Substitutions in an antibody Fv against an archaeal winged helix-turn-helix protein

A tryptophan is the most distinctive residue of the site, set on a helix among other aromatic side chains and several lysines and arginines. It belongs to the target, a winged helix-turn-helix domain-containing protein from Archaea, of which this sequence may be a single domain.

Target: MAFNPTEKKLLNNLYAVRGWVSTRQIADRARLSWETADKYLKGLSEDDFVLQQSEGKKSLWKFNFDKWSELRKKSKKI

Starting Fv: VH: QVQLQESGPGLVEPSGTLSLTCAVSGGSVSKGVILTWVRQTPGTGLEWIGEIINSEVTNYNPSLKSRVTISVDKSKNQFSLKLSSVIAADTAAYYCARIDLNGEPKPYWGQGTLVTVSS VL: DIQMTQSPSSLSASVGDRVSITCRASQNIDMTLNWYQQKPGKAPKLLINAANNLQSGVPSRVSGSGSGTDFTLTISSLQSEDFATYYCQQFELFGSTFGQGTKVEIK

Backbone model:
Amino acid sequence: MAFNPTEKKLLNNLYAVRGWVSTRQIADRARLSWETADKYLKGLSEDDFVLQQSEGKKSLWKFNFDKWSELRKKSKKI
Amino acid sequence: QVQLQESGPGLVEPSGTLSLTCAVSGGSVSKGVILTWVRQTPGTGLEWIGEIINSEVTNYNPSLKSRVTISVDKSKNQFSLKLSSVIAADTAAYYCARIDLNGEPKPYWGQGTLVTVSS
Amino acid sequence: DIQMTQSPSSLSASVGDRVSITCRASQNIDMTLNWYQQKPGKAPKLLINAANNLQSGVPSRVSGSGSGTDFTLTISSLQSEDFATYYCQQFELFGSTFGQGTKVEIK
Repeated sequence: MAFNPTEKKLLNNLYAVRGWVSTRQIADRARLSWETADKYLKGLSEDDFVLQQSEGKKSLWKFNFDKWSELRKKSKKI
Repeated sequence: QVQLQESGPGLVEPSGTLSLTCAVSGGSVSKGVILTWVRQTPGTGLEWIGEIINSEVTNYNPSLKSRVTISVDKSKNQFSLKLSSVIAADTAAYYCARIDLNGEPKPYWGQGTLVTVSS
Repeated sequence: DIQMTQSPSSLSASVGDRVSITCRASQNIDMTLNWYQQKPGKAPKLLINAANNLQSGVPSRVSGSGSGTDFTLTISSLQSEDFATYYCQQFELFGSTFGQGTKVEIK
């Protein structure tokens, strides 16, 4: 699967931070607007590349290492 | 508390294979982890060798990639480094490290082990 | 490949001084950069994760800043335990690269 530049920025920054982060936190790190980050994070989460959790009324996001291991394992075998 | 300890021969002949093992206690080597090898000389400083993620996916330093293998032995709770076709420039202190992907980003390191490439 | 260049290679300073160490990436890395401290004979110690996340147990006089290609580690008032070598490390989904290090010595 190919990621567009915005998706790749979000994934790299989530990978680097390692923990659960708010949409605001990751948007600032990826130099994206909150709205853009929210849209792409929701899409990535629907495909399981990113984990989502609620903390009150805000979303927290985390890199899904298991999904990436699965994806990379298939790619290495081919 | 997680502890790591490197082991292996301290002397390797040129063109031979450097082989190190990192024993891990107090934490898994199989899932939810990045396991890493780094080396260091006074002249080059820290050099990232490579990593294995979730015991399945490897990333290697491009300058070493053709000679490096990192692998996991789940039954012994260990991971290893093999570096083939060694030369004098591979003389270094070698460190293993473990990062818990569900915890703090802080690596837990071994104490380091010196490997000398010399006849 | 991403190259990480630290400057200076070494510096001399006194207790109480403010010191800054820079790290420059050969291309944009957003904030995917760690800072480590290392003392002779010891493994590296993570100080700063992801450009500016101070790690627990690290004194508040240590801070990290920057994004994109230029990053700075600052020690606002140098203490005797801060004399060490400092490394930046870029890391991403496919690998990692260290800078060459900056040795901080007693003046």

All structures and outcomes here are computed rather than measured, and real binding may differ. Antibody residues are marked heavy or light and numbered sequentially along each chain, not by an antibody convention. Each mutant is built on and compared with the working design, the best so far, which at first is the starting Fv.

1. Light A50->D. This CDR-L2 alanine rests against target V17 and has a backbone hydrogen bond with target R29. The predicted outcome for engagement of the target is a loss. The aspartate forms a salt bridge with R29, but the V17 contact goes, as do hydrogen bonds from light N49 and N52 and the heavy E56 salt bridge. The new charge pair probably cannot repay what it displaces.

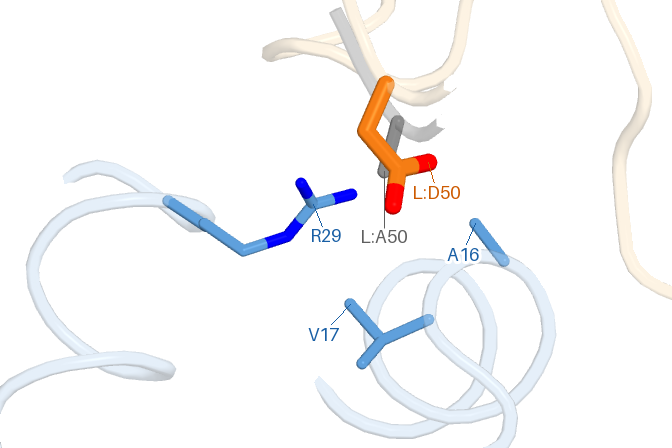
Light A50->D, with the old side chain gray, the new one orange, and target A16, V17 and R29 blue. Here and below, any dashes link polar atoms that lie close in one sampled model; the discussion ignores those that don't recur across predictions.

2. Heavy P105->Y. The CDR-H3 proline only grazes target R18. Following the substitution, the modelled complex is far less stable. Tyrosine lies more fully against R18, so the contacts do not explain the drop. The loop may depend on proline's restricted backbone.

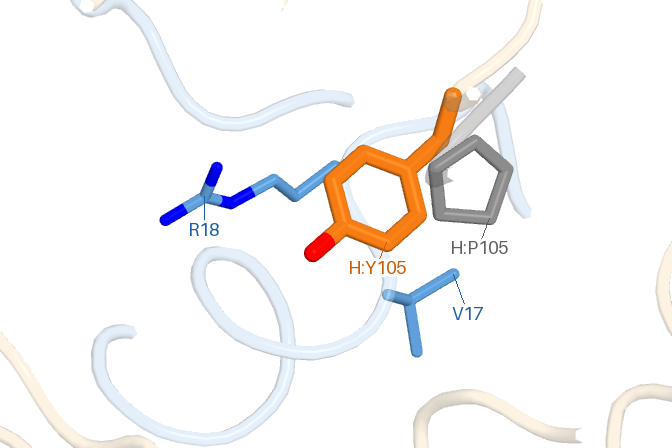
Heavy P105->Y beside target V17 and R18.

3. Light T32->R/L93->F. In CDR-L1, T32 touches target N13 and A16; in CDR-L3, L93 nestles among target L11, N12, Y15, F63 and W68. The mutant is expected to bind much less readily. Arginine adds contact with N12, while phenylalanine keeps the aromatic partners but loses L11. Either larger side chain could fit poorly, and their effects cannot be separated.

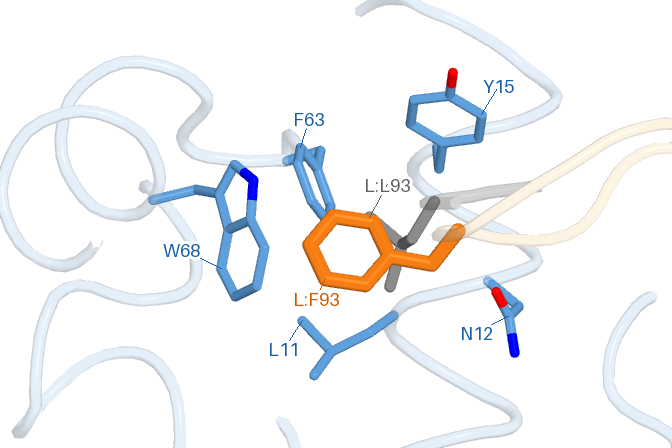
Light L93->F among target L11, N12, Y15, F63 and W68.

4. Light E92->D. This CDR-L3 glutamate brushes target N12 and Y15. The mutant is predicted to associate about as readily as the working design, and is not kept. Aspartate settles against N12, while heavy E51 loses its hydrogen bond to Y15. Small gains and losses across the interface appear to cancel.

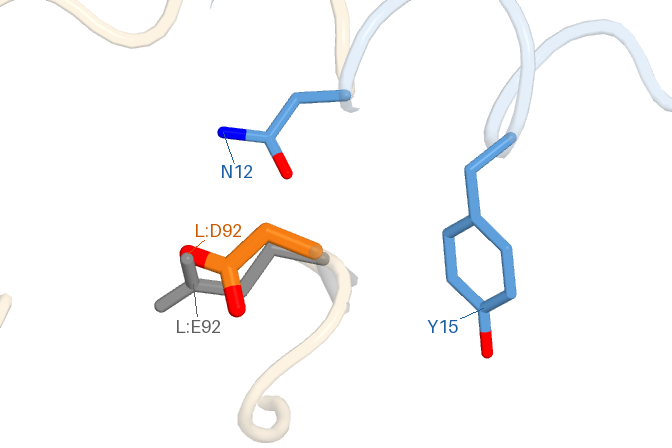
Light E92->D beside target N12 and Y15.

5. Heavy E56->G/light E92->Y. Heavy E56, in CDR-H2, forms a salt bridge with target K73, and light E92 skims target N12 and Y15. With both substitutions in place, the Fv falls far below the working design in predicted binding. Neither new residue holds a steady contact, the pose shifts, and light D30 loses its salt bridge to target K9. Either substitution might set off this rearrangement.

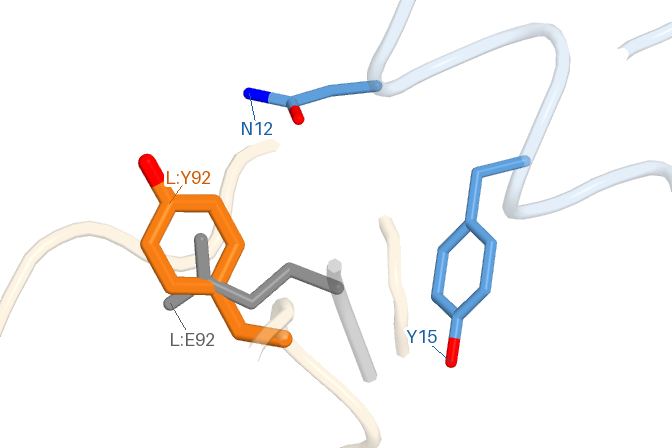
Light E92->Y with target N12 and Y15.

6. Light A50->Q. The alanine touches target V17 and has its backbone hydrogen bond with target R29. In a word, the prediction is worse. Glutamine keeps both interactions, reaches target A16 and hydrogen-bonds to the backbone of target N13, but light D30 and L93 lose some packing. Taken with the aspartate result, this suggests that the position suits a small side chain.

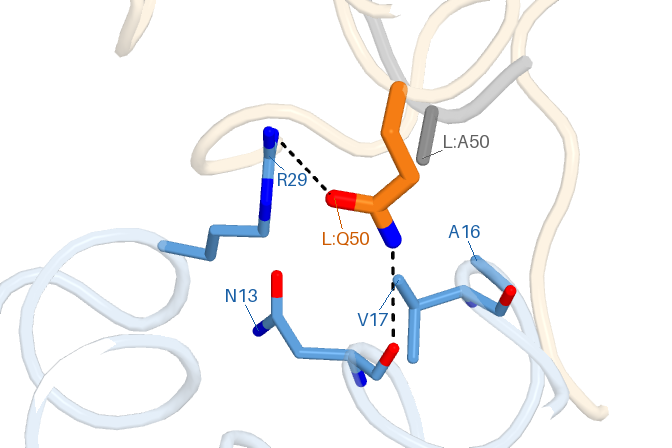
Light A50->Q with target N13, A16, V17 and R29.

7. Heavy L101->V/light E92->D. Heavy L101, in CDR-H3, leans on target F65 and has a backbone hydrogen bond with target K62; light E92 hardly reaches target N12 and Y15. The computed outcome for engagement is an improvement, and this becomes the working design. Valine keeps F65 without the K62 bond, and aspartate meets N12. Heavy I34 now also touches F65, and light N28 hydrogen-bonds to target R31. Since light E92->D alone is neutral, valine is the likelier contributor, perhaps by letting its neighbours close around F65.

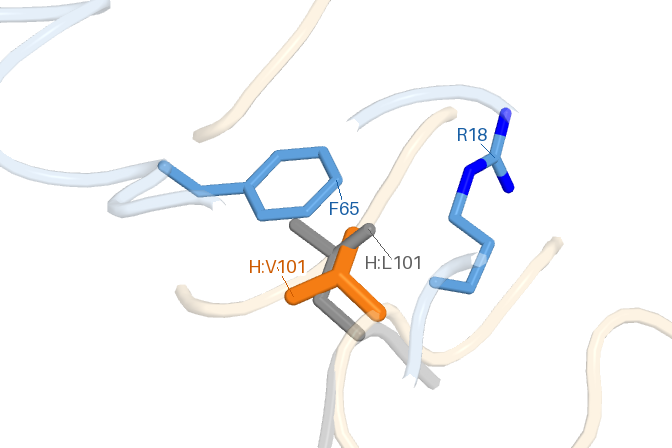
Heavy L101->V with target R18 and F65.

8. Light D92->Y. The aspartate sits against target N12. After the substitution, the complex is predicted to be less stable. Tyrosine scarcely reaches N12, and although some contacts form elsewhere, heavy N54 and T58 lose hydrogen bonds to target S69 and R72. The ring may disturb the wider fit while adding little itself.

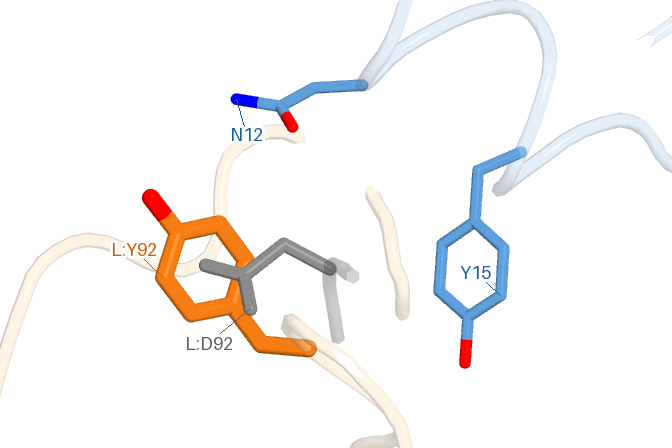
Light D92->Y near target N12 and Y15.

9. Light D92->G. The same aspartate, in contact with target N12, gives way to glycine. The Fv is expected to bind about as before, and aspartate stays. Glycine makes only glancing contact with target N12 and Y15, and the other contacts hold, so this side chain seems to contribute little.

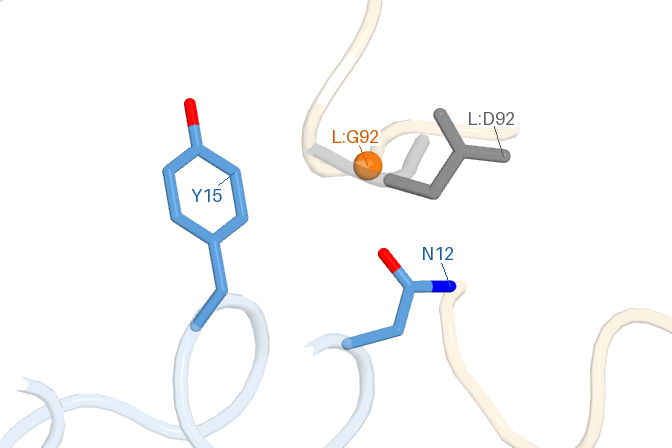
Light D92->G near target N12 and Y15.

10. Light F91->I. This CDR-L3 phenylalanine lies against target Y15 and A16. The mutant is predicted to associate more readily than the working design, and replaces it. Isoleucine retains only A16, so added contact is not the explanation. A smaller hydrophobic side chain may sit against this helix with less strain.

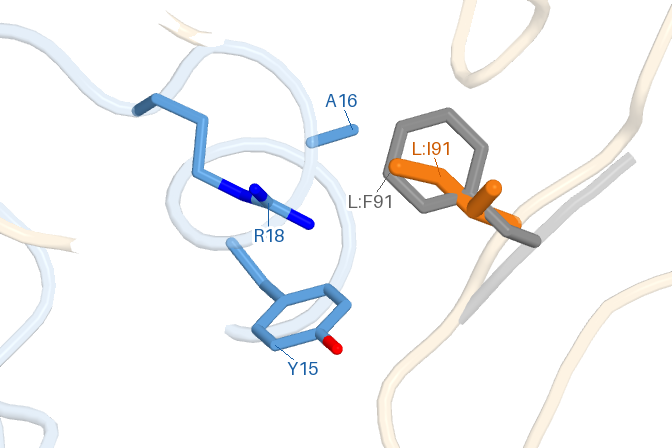
Light F91->I with target Y15, A16 and R18.

11. Light N49->T/N52->S. Framework residue N49 hydrogen-bonds to the backbone of target A16, and N52, in CDR-L2, to target R29. With these in place, the Fv greatly underperforms the working design in modelled binding. Threonine has no steady contact and serine only skims R29. Both are probably too short to replace the amide bonds, though the cost of each is unknown.

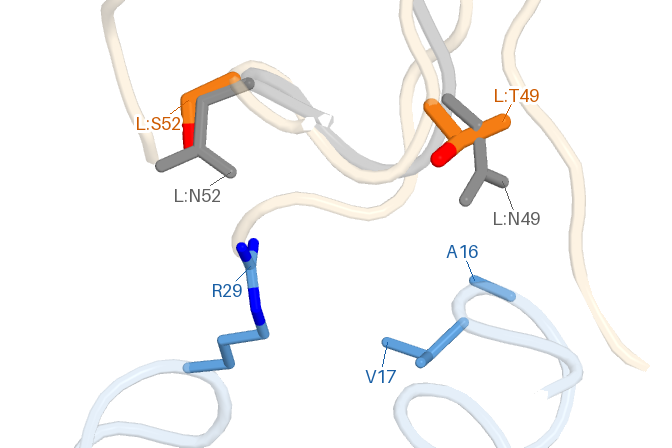
Light N49->T/N52->S with target A16, V17 and R29.

12. Heavy E51->F/light L93->F. Heavy E51, in CDR-H2, now just brushes target Y15, while light L93 contacts target L11, N12, Y15, F63 and W68. In short, the prediction is far worse. Heavy F51 reaches W68; light F93 gains target S75 but loses L11 and a backbone hydrogen bond with N12. The added rings may crowd the area around W68, but neither is tested alone.

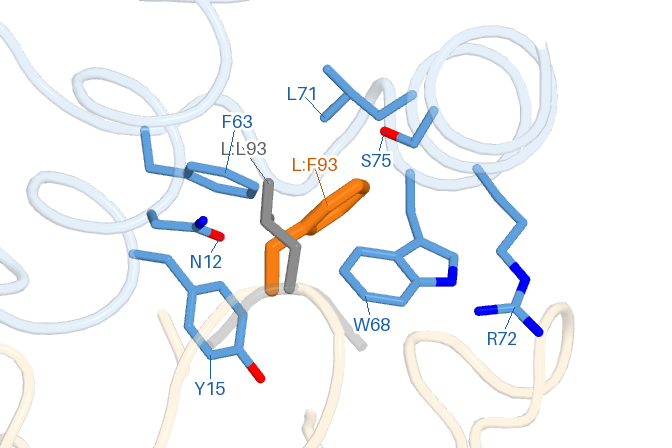
Light L93->F with target N12, Y15, F63, W68, L71, R72 and S75.

13. Light L93->G. The leucine occupies the hydrophobic patch of target L11, Y15, F63 and W68, next to N12. The predicted outcome for engagement is a large loss. Glycine makes backbone hydrogen bonds with target W68 and R72, but all the leucine's packing is gone. This single substitution points to nonpolar burial here as an anchor of the interface.

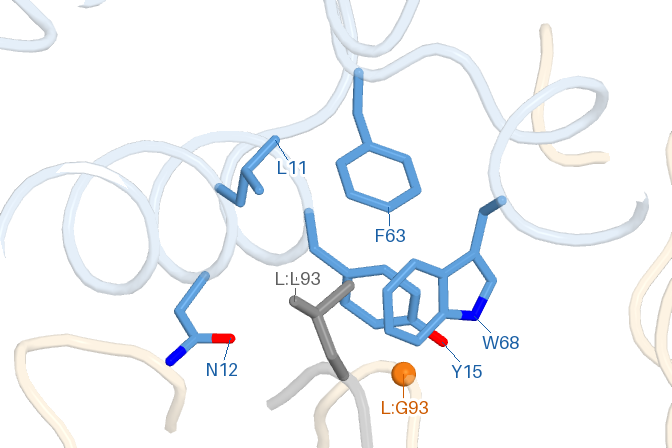
Light L93->G among target L11, N12, Y15, F63 and W68.

14. Light N28->I/N53->K. These asparagines, in CDR-L1 and CDR-L2, hydrogen-bond to target R31 and R29 respectively. Following the substitutions, the modelled complex is about equally stable, and they are not kept. Both bonds go, but lysine lies along target V17 and R29, and light S67 picks up a bond to R31, which plausibly compensates.

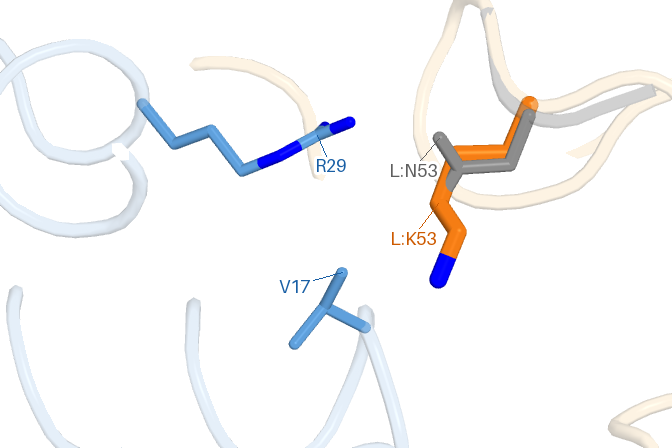
Light N53->K beside target V17 and R29.

15. Heavy V57->Y/light D92->N. Heavy V57, in CDR-H2, touches target S69 and R72, and light D92 now only grazes target N12 and Y15. The Fv is expected to bind much as before, and the working design stands. Tyrosine adds packing and a hydrogen bond with target W68, perhaps offset by the loss of heavy T58's backbone bond with R72. Asparagine remains as peripheral as aspartate.

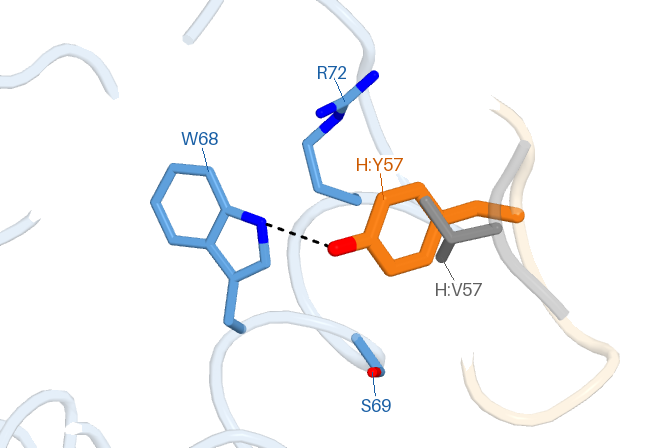
Heavy V57->Y with target W68, S69 and R72.

16. Light I91->K. The isoleucine rests on target A16. The mutant is predicted to associate far less readily than the working design. Lysine trades that contact for a hydrogen bond to target Y15, probably too little reward for bringing a charge into a nonpolar spot near target R18.

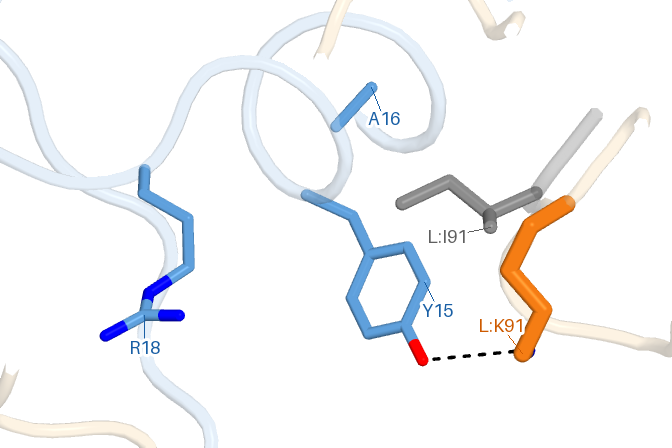
Light I91->K with target Y15, A16 and R18.

17. Heavy V57->Y/light M31->D. The valine contacts target S69 and R72, and the CDR-L1 methionine lies along target R29. With the pair in place, computed binding falls far short of the working design. Aspartate forms a salt bridge with R29, tyrosine touches only R72, and heavy T58 and N59 lose their bonds to R72. The same tyrosine is tolerated in mutant 15, which casts suspicion on the aspartate or the combination.

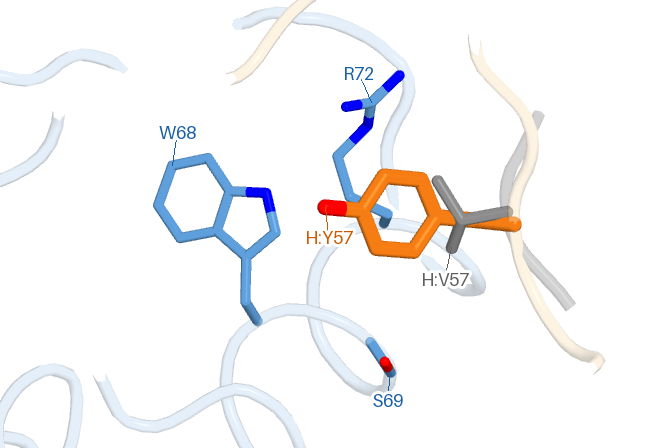
Heavy V57->Y near target W68, S69 and R72.

18. Light D30->Y/I91->W. D30, in CDR-L1, pairs with target K9, hydrogen-bonds to target N13 and touches target A30; I91 contacts target A16. Summed up, the prediction is much worse. Tyrosine lies against target K9 and N12 without the polar bonds, and tryptophan only skims target Y15 and R18. Lost charge pairing and excess bulk are both plausible causes.

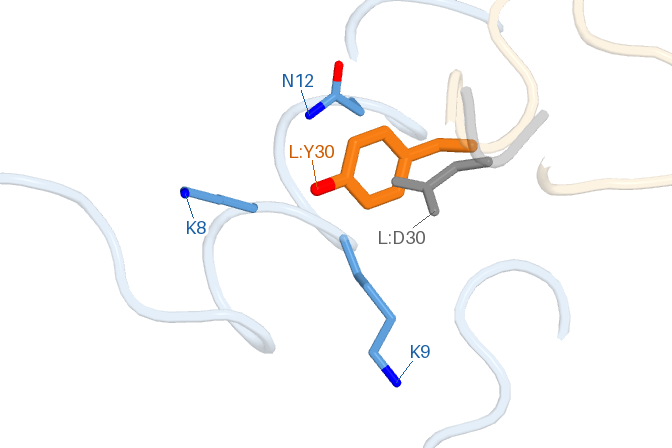
Light D30->Y with target K8, K9 and N12, the old binder laid onto the new pose.

The best design overall is mutant 10, which carries heavy L101->V/light F91->I/light E92->D. Its predicted binding is far better than that of the starting Fv, and its interface is modelled with confidence.

Final Fv: VH: QVQLQESGPGLVEPSGTLSLTCAVSGGSVSKGVILTWVRQTPGTGLEWIGEIINSEVTNYNPSLKSRVTISVDKSKNQFSLKLSSVIAADTAAYYCARIDVNGEPKPYWGQGTLVTVSS VL: DIQMTQSPSSLSASVGDRVSITCRASQNIDMTLNWYQQKPGKAPKLLINAANNLQSGVPSRVSGSGSGTDFTLTISSLQSEDFATYYCQQIDLFGSTFGQGTKVEIK

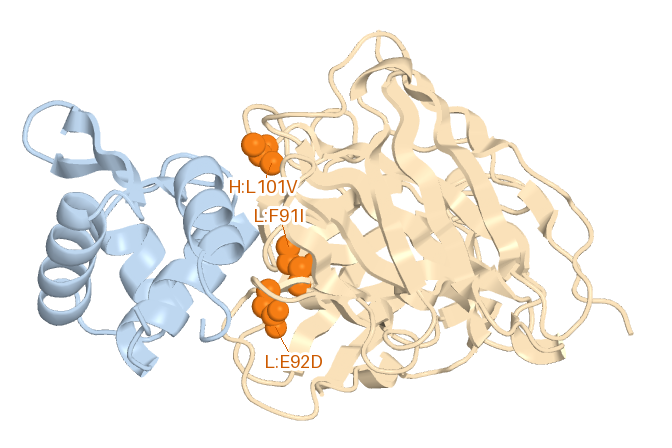
The whole final complex, with the target pale blue, the Fv pale orange and the side chains that differ from the start as orange spheres.

The predictions favor medium-sized aliphatic side chains against this target's nonpolar surfaces: leucine at light 93 for target L11, Y15, F63 and W68, isoleucine at light 91 for target A16, and probably valine at heavy 101 for target F65. They also favor keeping a small alanine at light 50 and proline at heavy 105.

Around that core, the favored designs retain their polar partners. Light D30 and heavy E56 pair with target K9 and K73, light N49 and N52 bond to target A16 and R29, and heavy N54, T58 and N59 hold target D66, S69 and R72. None is substituted alone, so their individual worth is uncertain. Light 92 is more permissive, accepting an acid, glycine or apparently asparagine.

The predictions argue against glycine at light 93, lysine at light 91, and tyrosine at light 92 or heavy 105. Phenylalanine at light 93 is suspect too, though seen only in pairs. Extra bonds are an unreliable guide: both mutants that gain a salt bridge to target R29 lose existing hydrogen bonds and are predicted to bind less well.